User: The target is a DUF4878 domain-containing protein from Chryseolinea.

Target sequence: MRYFLQILTITTAFILFSCGSDSPEGTVKQFLKNIDNFEHDKAEACITENYRESLDNVKKASAGWSESKKETYKKVAKPYNILLKEKTDSTASVFVGLDTDGGMPMRTMFLLKKRNGRWLIDKSEEQF

Starting nanobody, numbered sequentially along the chain: QVQLQESGGGLVQPGGSLRLSCAASGSISSFERMGWYRQAPGKQRELVAAINKSGGTYYADSVKGRFTISRDNAKNTVYLQMNSLKPEDTAVYYCTANPAVFRFEYWGQGTQVTVSS

Folding the sequences together gives this model.
Amino acid sequence: MRYFLQILTITTAFILFSCGSDSPEGTVKQFLKNIDNFEHDKAEACITENYRESLDNVKKASAGWSESKKETYKKVAKPYNILLKEKTDSTASVFVGLDTDGGMPMRTMFLLKKRNGRWLIDKSEEQF
Amino acid sequence: QVQLQESGGGLVQPGGSLRLSCAASGSISSFERMGWYRQAPGKQRELVAAINKSGGTYYADSVKGRFTISRDNAKNTVYLQMNSLKPEDTAVYYCTANPAVFRFEYWGQGTQVTVSS
Repeated sequence: MRYFLQILTITTAFILFSCGSDSPEGTVKQFLKNIDNFEHDKAEACITENYRESLDNVKKASAGWSESKKETYKKVAKPYNILLKEKTDSTASVFVGLDTDGGMPMRTMFLLKKRNGRWLIDKSEEQF
Repeated sequence: QVQLQESGGGLVQPGGSLRLSCAASGSISSFERMGWYRQAPGKQRELVAAINKSGGTYYADSVKGRFTISRDNAKNTVYLQMNSLKPEDTAVYYCTANPAVFRFEYWGQGTQVTVSS
């Protein structure tokens, strides 16, 4: 009884909230896509609990944006440059670059952990 | 929504010092970047200094060695210590914060710094 309920819960969570990637760079790509489309529930499927505060900060920053402002943001968004830097059986680092018009590029290192066969974002830090 | 409020601007003689403060209305410990931009009349805004979550810093070449950025997460405050001030440092200084790895930024209203005899 107890083990059956635990299996069902795990299966339901997997079906409903999978990040949909087998690779660290795929997880980062999907996370950023979800953020840029304001799909915050789907973005949450790509992260560990350690990254929840960072995701909450993103939610707060766009809270109350009009649909017009969101559509403008999507139109001007430039593609990311995503590069796997290091990977072990259980950890990975993924570099993300974003060029800005006439300015300094944004550079971020994502640190990921593998949990239950899935790569999840655990931390990030801007690189100068 | 996080609000940023700058203080510490003013009039100072060349060679003097000022310390700018930027108080945030919420926790900044998880923010990817806190920073300072400045804008002089008729010029584009420029990034002056930035600090990441781990205390790593960036400085524009024009201020390196004279300005120091720091953060106090317990007070949700970022500081810009400005030493050896020059007339060309005269500008409105804006505190900024990036809560995440990409394009969102909070901006303060700015504080005037004037370096003049």

Advisor: The structures and outcomes here are computed predictions about the binding interface, not measurements.

User: Would giving the binder leucine in place of Ala50, threonine in place of Ile51, phenylalanine in place of Tyr58 and methionine in place of Phe104 tighten or loosen its predicted grip?

Advisor: Loosen it, by prediction. The three CDR2 positions keep their contacts. In CDR3, binder Met104 reaches target Ile35 but gives up the ring's packing against target Val58, Ala61, Ser62 and Trp65. That loss is the likeliest cause, though no replacement is isolated.

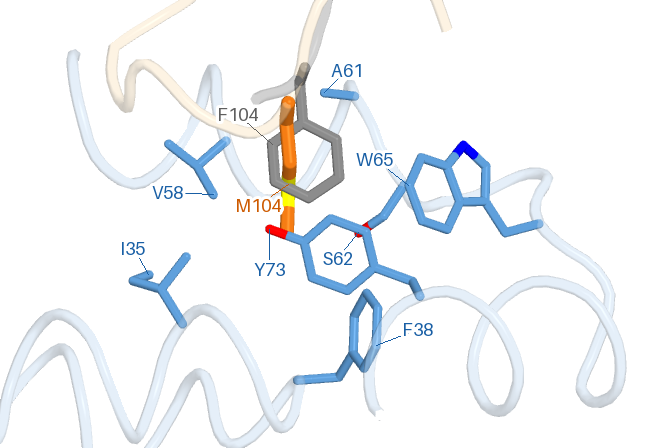
Methionine in place of Phe104, with the old side chain gray, the new one orange, and target residues including Phe38, Trp65 and Tyr73 blue. Dashes in these pictures mark polar contacts in a single prediction; the text counts only contacts that most of the models share.

User: With histidine in place of Ser30, aspartate in place of Glu32 and leucine in place of Ile51, is the binder expected to hold more tightly?

Advisor: No, about as tightly in the model. In CDR1, His30 trades a hydrogen bond to target Asn57 for one to Glu53, while the shorter Asp32 loses its bonds to target Ser124 and Glu126. Leu51 stays peripheral. The starting sequence remains the working design.

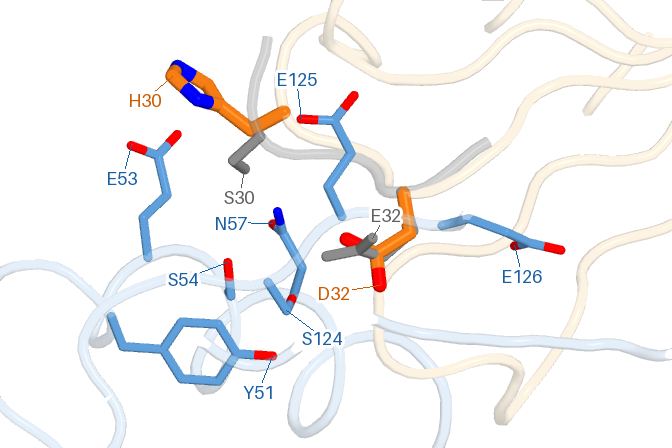
Histidine in place of Ser30 and aspartate in place of Glu32, near target Glu53, Asn57 and Ser124.

User: Do leucine in place of Arg33, serine in place of Val101 and alanine in place of Phe102 make a better or worse binder?

Advisor: A worse one, as predicted. Leu33 cannot form arginine's salt bridge to target Glu126. The smaller CDR3 side chains also lose packing, Ser101 against target Thr108 and Phe110, and Ala102 against target Val58 and Tyr73. Any of these could contribute.

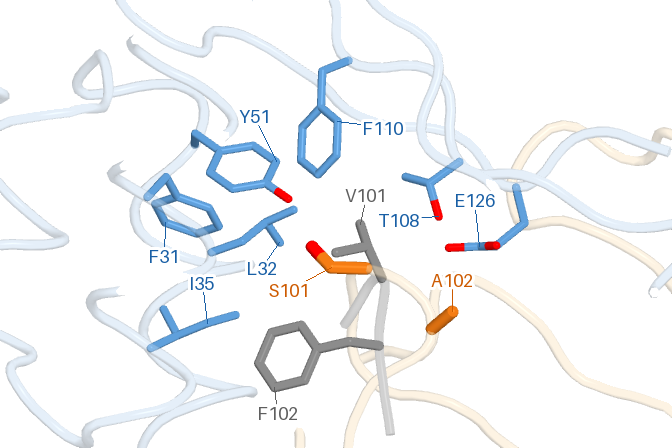
Alanine in place of Phe102 and serine in place of Val101, near target Thr108, Phe110 and Glu126.

User: Should glutamine in place of Pro99 with tryptophan in place of Phe102 be avoided?

Advisor: Yes, computed binding drops. Gln99 adds contact with target Val58, but Trp102 leaves Val58 and Tyr73 for another patch around target Leu98 and Met106. Binder Ser30 and Phe31 also lose packing. The bulkier ring or the loss of proline's rigidity may unsettle the loops.

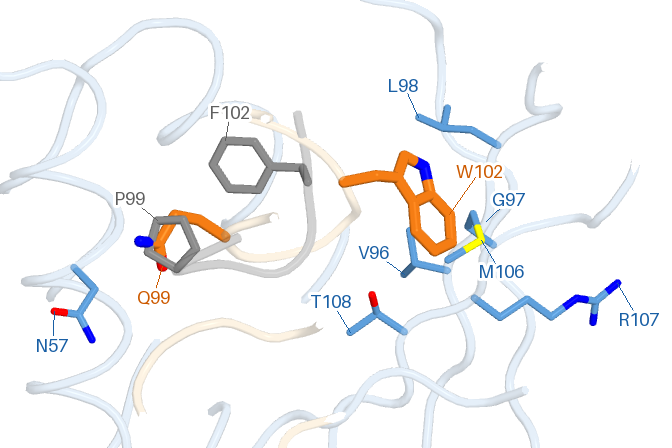
Glutamine in place of Pro99 and tryptophan in place of Phe102, near target Asn57, Leu98 and Met106.

User: Does the binder lose predicted affinity with serine in place of Thr57 and leucine in place of Phe102?

Advisor: No, predicted affinity is preserved. Position 57 only grazes target Phe128 either way. Leu102 moves from target Val58 and Tyr73 to Ile35 and Tyr80, apparently exchanging one hydrophobic resting place for another. Neither replacement is kept.

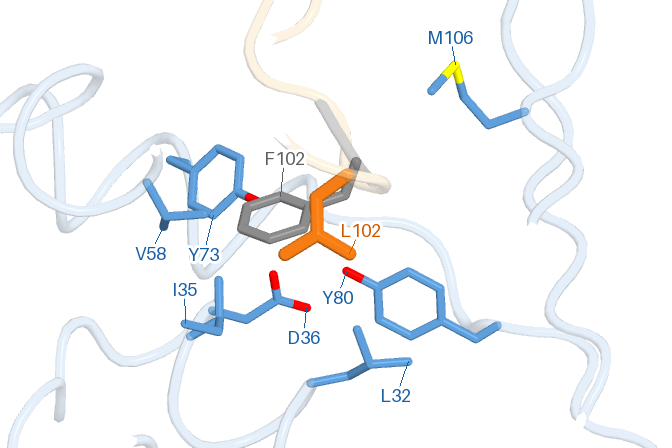
Leucine in place of Phe102, near target Ile35, Val58, Tyr73 and Tyr80.

User: Which is predicted to bind more strongly, the working design or a candidate with glutamine in place of Ser30 and isoleucine in place of Ala100?

Advisor: The candidate appears stronger in the prediction and becomes the working design. Ala100 touches only target Val58, whereas Ile100 also reaches target Phe31 and Ile35. This added hydrophobic packing plausibly outweighs Gln30 losing the hydrogen bond to target Asn57.

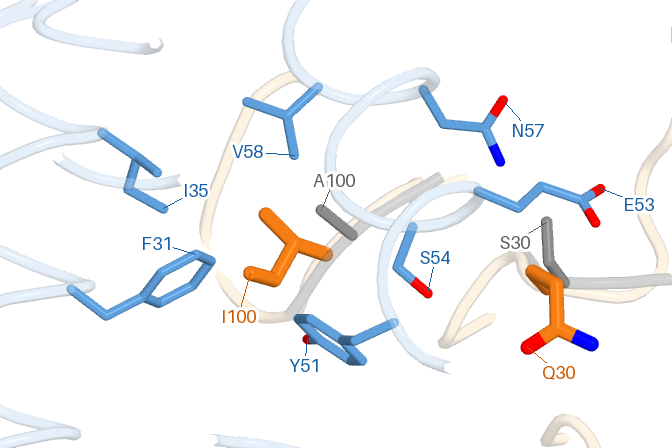
Isoleucine in place of Ala100 and glutamine in place of Ser30, near target Phe31, Ile35 and Glu53.

User: Would leucine in place of both Phe102 and Phe104 tighten or loosen the modelled grip?

Advisor: The model says loosen it. Phe102, which now lies against the target's strands, has contacts with Val96 and Arg107 there that leucine lacks. Leu104 loses target Phe38, Ser62 and Tyr73. Leucine is hydrophobic too, but seems to cover too little surface.

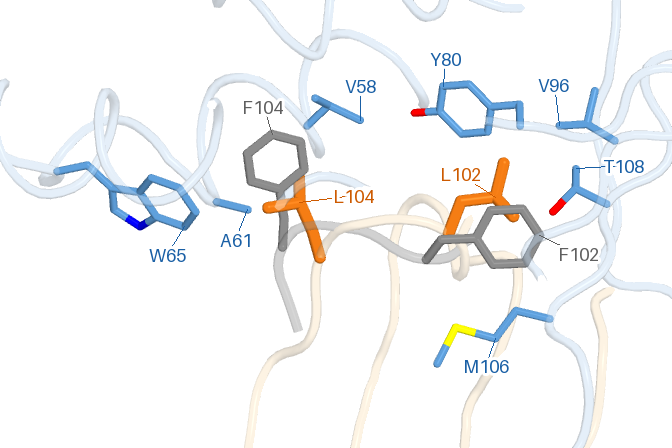
Leucine in place of Phe102 and Phe104, near target Val58, Trp65, Tyr80 and Met106.

User: With serine in place of Gly56, threonine in place of Asn98, alanine in place of Ile100 and tryptophan in place of Phe104, is computed binding tighter?

Advisor: Yes, it is predicted to be tighter, and all four carry forward. The binder shifts its pose. Trp104 keeps target Trp65 and Tyr73 and exchanges its other partners for Lys69, Thr72 and Asp101, while Thr98 gains target Met106. Ser56 contributes little contact, and Ala100 surrenders isoleucine's packing. The broad indole ring may suit this pose, but the credit is shared.

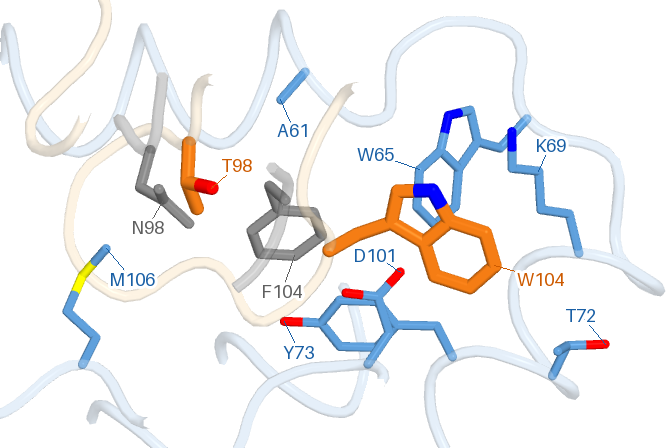
Tryptophan in place of Phe104 and threonine in place of Asn98, near target Trp65, Tyr73 and Met106.

User: Do valine in place of Ile28, serine in place of Gln30 and serine in place of Lys53 make a better or worse binder?

Advisor: A better one, computationally, and this becomes the working design. Ile28 has no stable contact, but Val28 nestles against target Asn57, Lys60 and Ala61. Ser30 hydrogen-bonds to target Asn57, as does the neighboring Ser29 backbone, while Ser53 stays clear. Smaller side chains may let CDR1 settle against this helix.

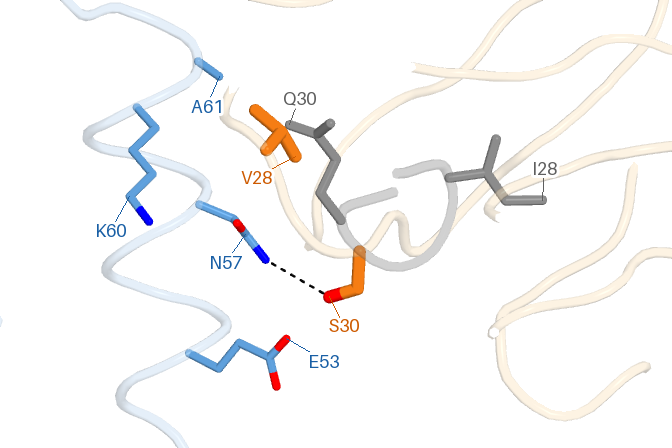
Valine in place of Ile28 and serine in place of Gln30, near target Asn57, Lys60 and Ala61.

User: Should leucine in place of Ala50 with asparagine in place of Phe102 be avoided?

Advisor: Yes, predicted binding drops sharply. Leu50 still meets target Phe128. In the current pose, Phe102 fills a largely hydrophobic site formed by target Val58, Ala61, Ser62, Trp65 and Tyr73. Small, polar asparagine all but vacates it, which probably explains much of the drop.

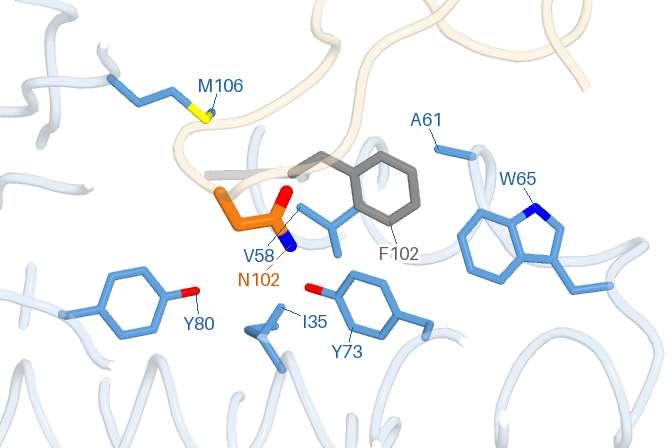
Asparagine in place of Phe102, near target Val58, Ala61, Trp65 and Tyr73.

User: Is predicted affinity lost with lysine in place of Tyr58, glycine in place of Arg103 and leucine in place of Trp104?

Advisor: Yes, a great deal in the model. Gly103 forfeits arginine's salt bridge to target Asp36, its hydrogen bonds and its packing around target Tyr73 and Leu98. Leu104 retains only target Trp65. Lys58 still touches target Phe128, so the CDR3 losses look most responsible.

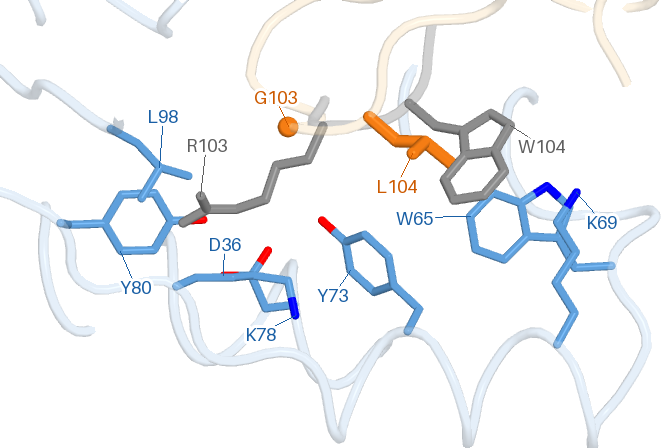
Glycine in place of Arg103 and leucine in place of Trp104, near target Asp36, Trp65 and Tyr73.

User: Which is expected to bind more strongly, the working design or a candidate with isoleucine in place of Ser27, lysine in place of Arg33, threonine in place of Ser54 and asparagine in place of Ser56?

Advisor: The working design, by a wide predicted margin. Lys33 keeps the salt bridge to target Glu126 but loses a hydrogen bond to the target's Met104 backbone, and binder Ser29 and Ser30 each lose a bond. Ile27 and Thr54 keep their partners, and Asn56 gains a bond to target Glu125. These contacts hardly explain so large a drop.

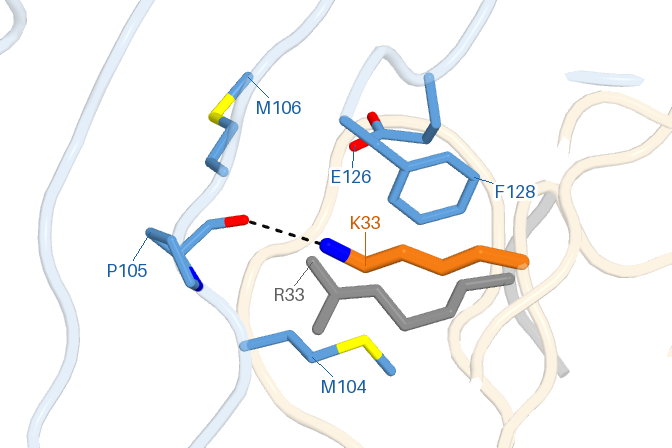
Lysine in place of Arg33, near target Met104, Pro105 and Glu126.

User: Would isoleucine in place of Val28 and leucine in place of Phe102 tighten or loosen the computed grip?

Advisor: Loosen it greatly, by prediction. Ile28 keeps valine's partners, but Leu102 holds only target Val58, losing Ala61, Ser62, Trp65 and Tyr73. Leucine is tolerated here in the starting design, so the need for a ring seems to depend on the pose. Ile28 may also contribute.

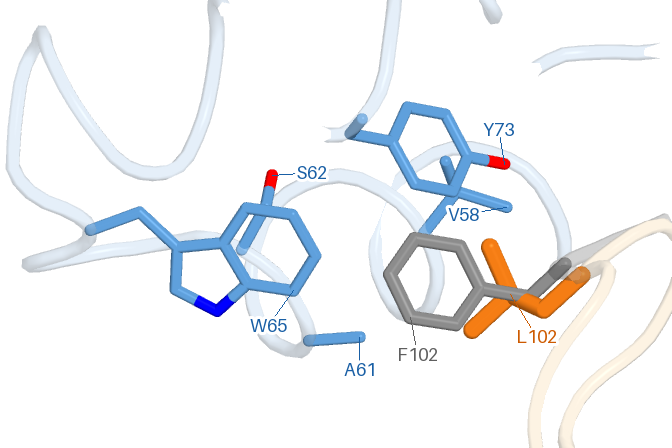
Leucine in place of Phe102, near target Val58, Trp65 and Tyr73.

User: With tryptophan in place of Ile51, lysine in place of Arg103 and methionine in place of Tyr106, is predicted binding tighter?

Advisor: No, computed binding is far weaker. Lys103 keeps the salt bridge to target Asp36 but loses the bonds to target Asp99 and Asp101 and much of arginine's packing, suggesting that charge alone is insufficient. Binder Met106 loses tyrosine's hydrogen bond to the target's Ala61 backbone, and Trp51 remains peripheral.

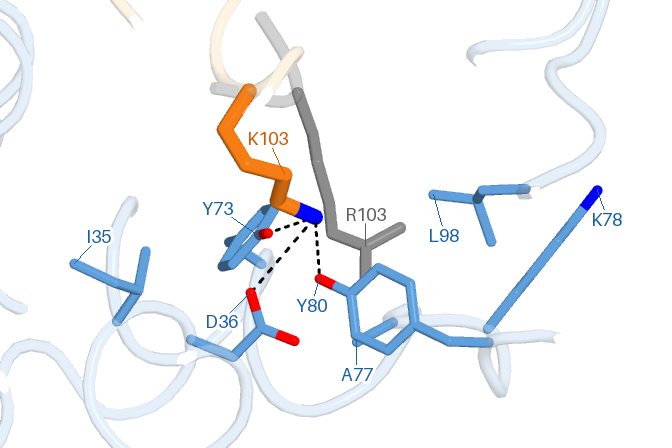
Lysine in place of Arg103, near target Asp36, Tyr73 and Tyr80.

User: Do phenylalanine in place of Ser27, serine in place of Ala50, leucine in place of Ile51 and lysine in place of Thr57 make a better or worse binder?

Advisor: A far worse one, as predicted. In the working design, Ser27 touches target Lys60, Ala50 rests on target Phe128, and the other two only brush that ring. The candidate has no reliable modelled placement, so contacts cannot identify the cause.

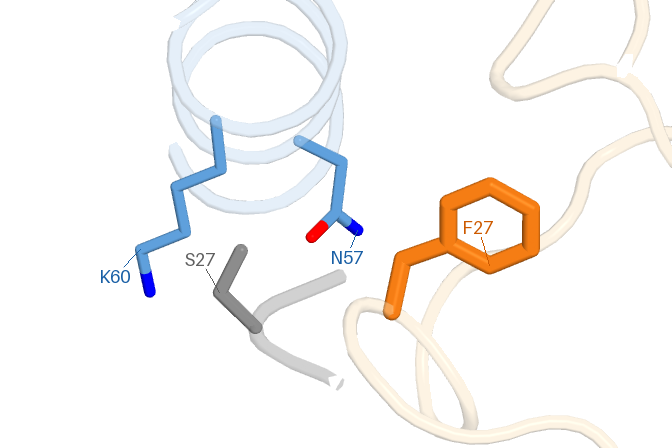
Phenylalanine in place of Ser27, laid onto the earlier design's pose, near target Asn57 and Lys60.

User: Which design is best overall, and what does this target want?

Advisor: The working design is predicted to bind far better than the start, with a confidently modelled interface. It carries valine in place of Ile28, serine in place of Lys53 and Gly56, threonine in place of Asn98 and tryptophan in place of Phe104.

Its sequence: QVQLQESGGGLVQPGGSLRLSCAASGSVSSFERMGWYRQAPGKQRELVAAINSSGSTYYADSVKGRFTISRDNAKNTVYLQMNSLKPEDTAVYYCTATPAVFRWEYWGQGTQVTVSS

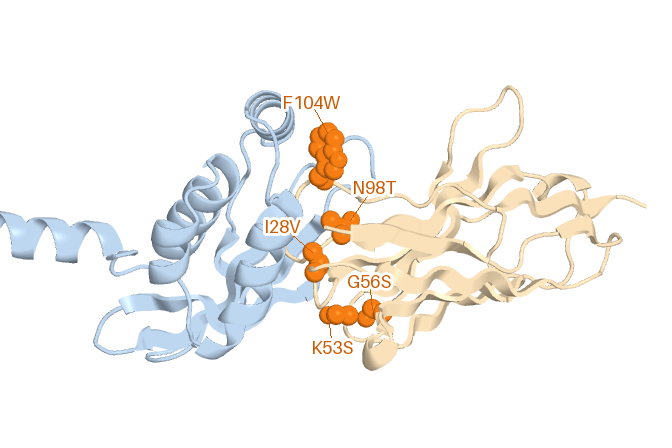
The final complex, with the target pale blue, the binder pale orange and side chains that differ from the start as orange spheres.

The predictions favor a CDR3 with aromatic Phe102 and Trp104 around target Trp65 and Tyr73, and Arg103 pairing with target Asp36 while packing and hydrogen-bonding nearby. In CDR1, they favor compact Val28, Ser29 and Ser30 along the target helix bearing Asn57, and Arg33 reaching target Glu126 and the Met104 and Pro105 backbone. In CDR2, polar Asn52 and Ser54 bond to target Glu125, while Ala50 and Tyr58 rest on target Phe128.

Because replacements come in groups, individual roles remain inferences. In the final pose, the predictions argue against smaller or polar side chains at binder positions 102 and 104, and against replacing either Arg33 or Arg103, even with lysine.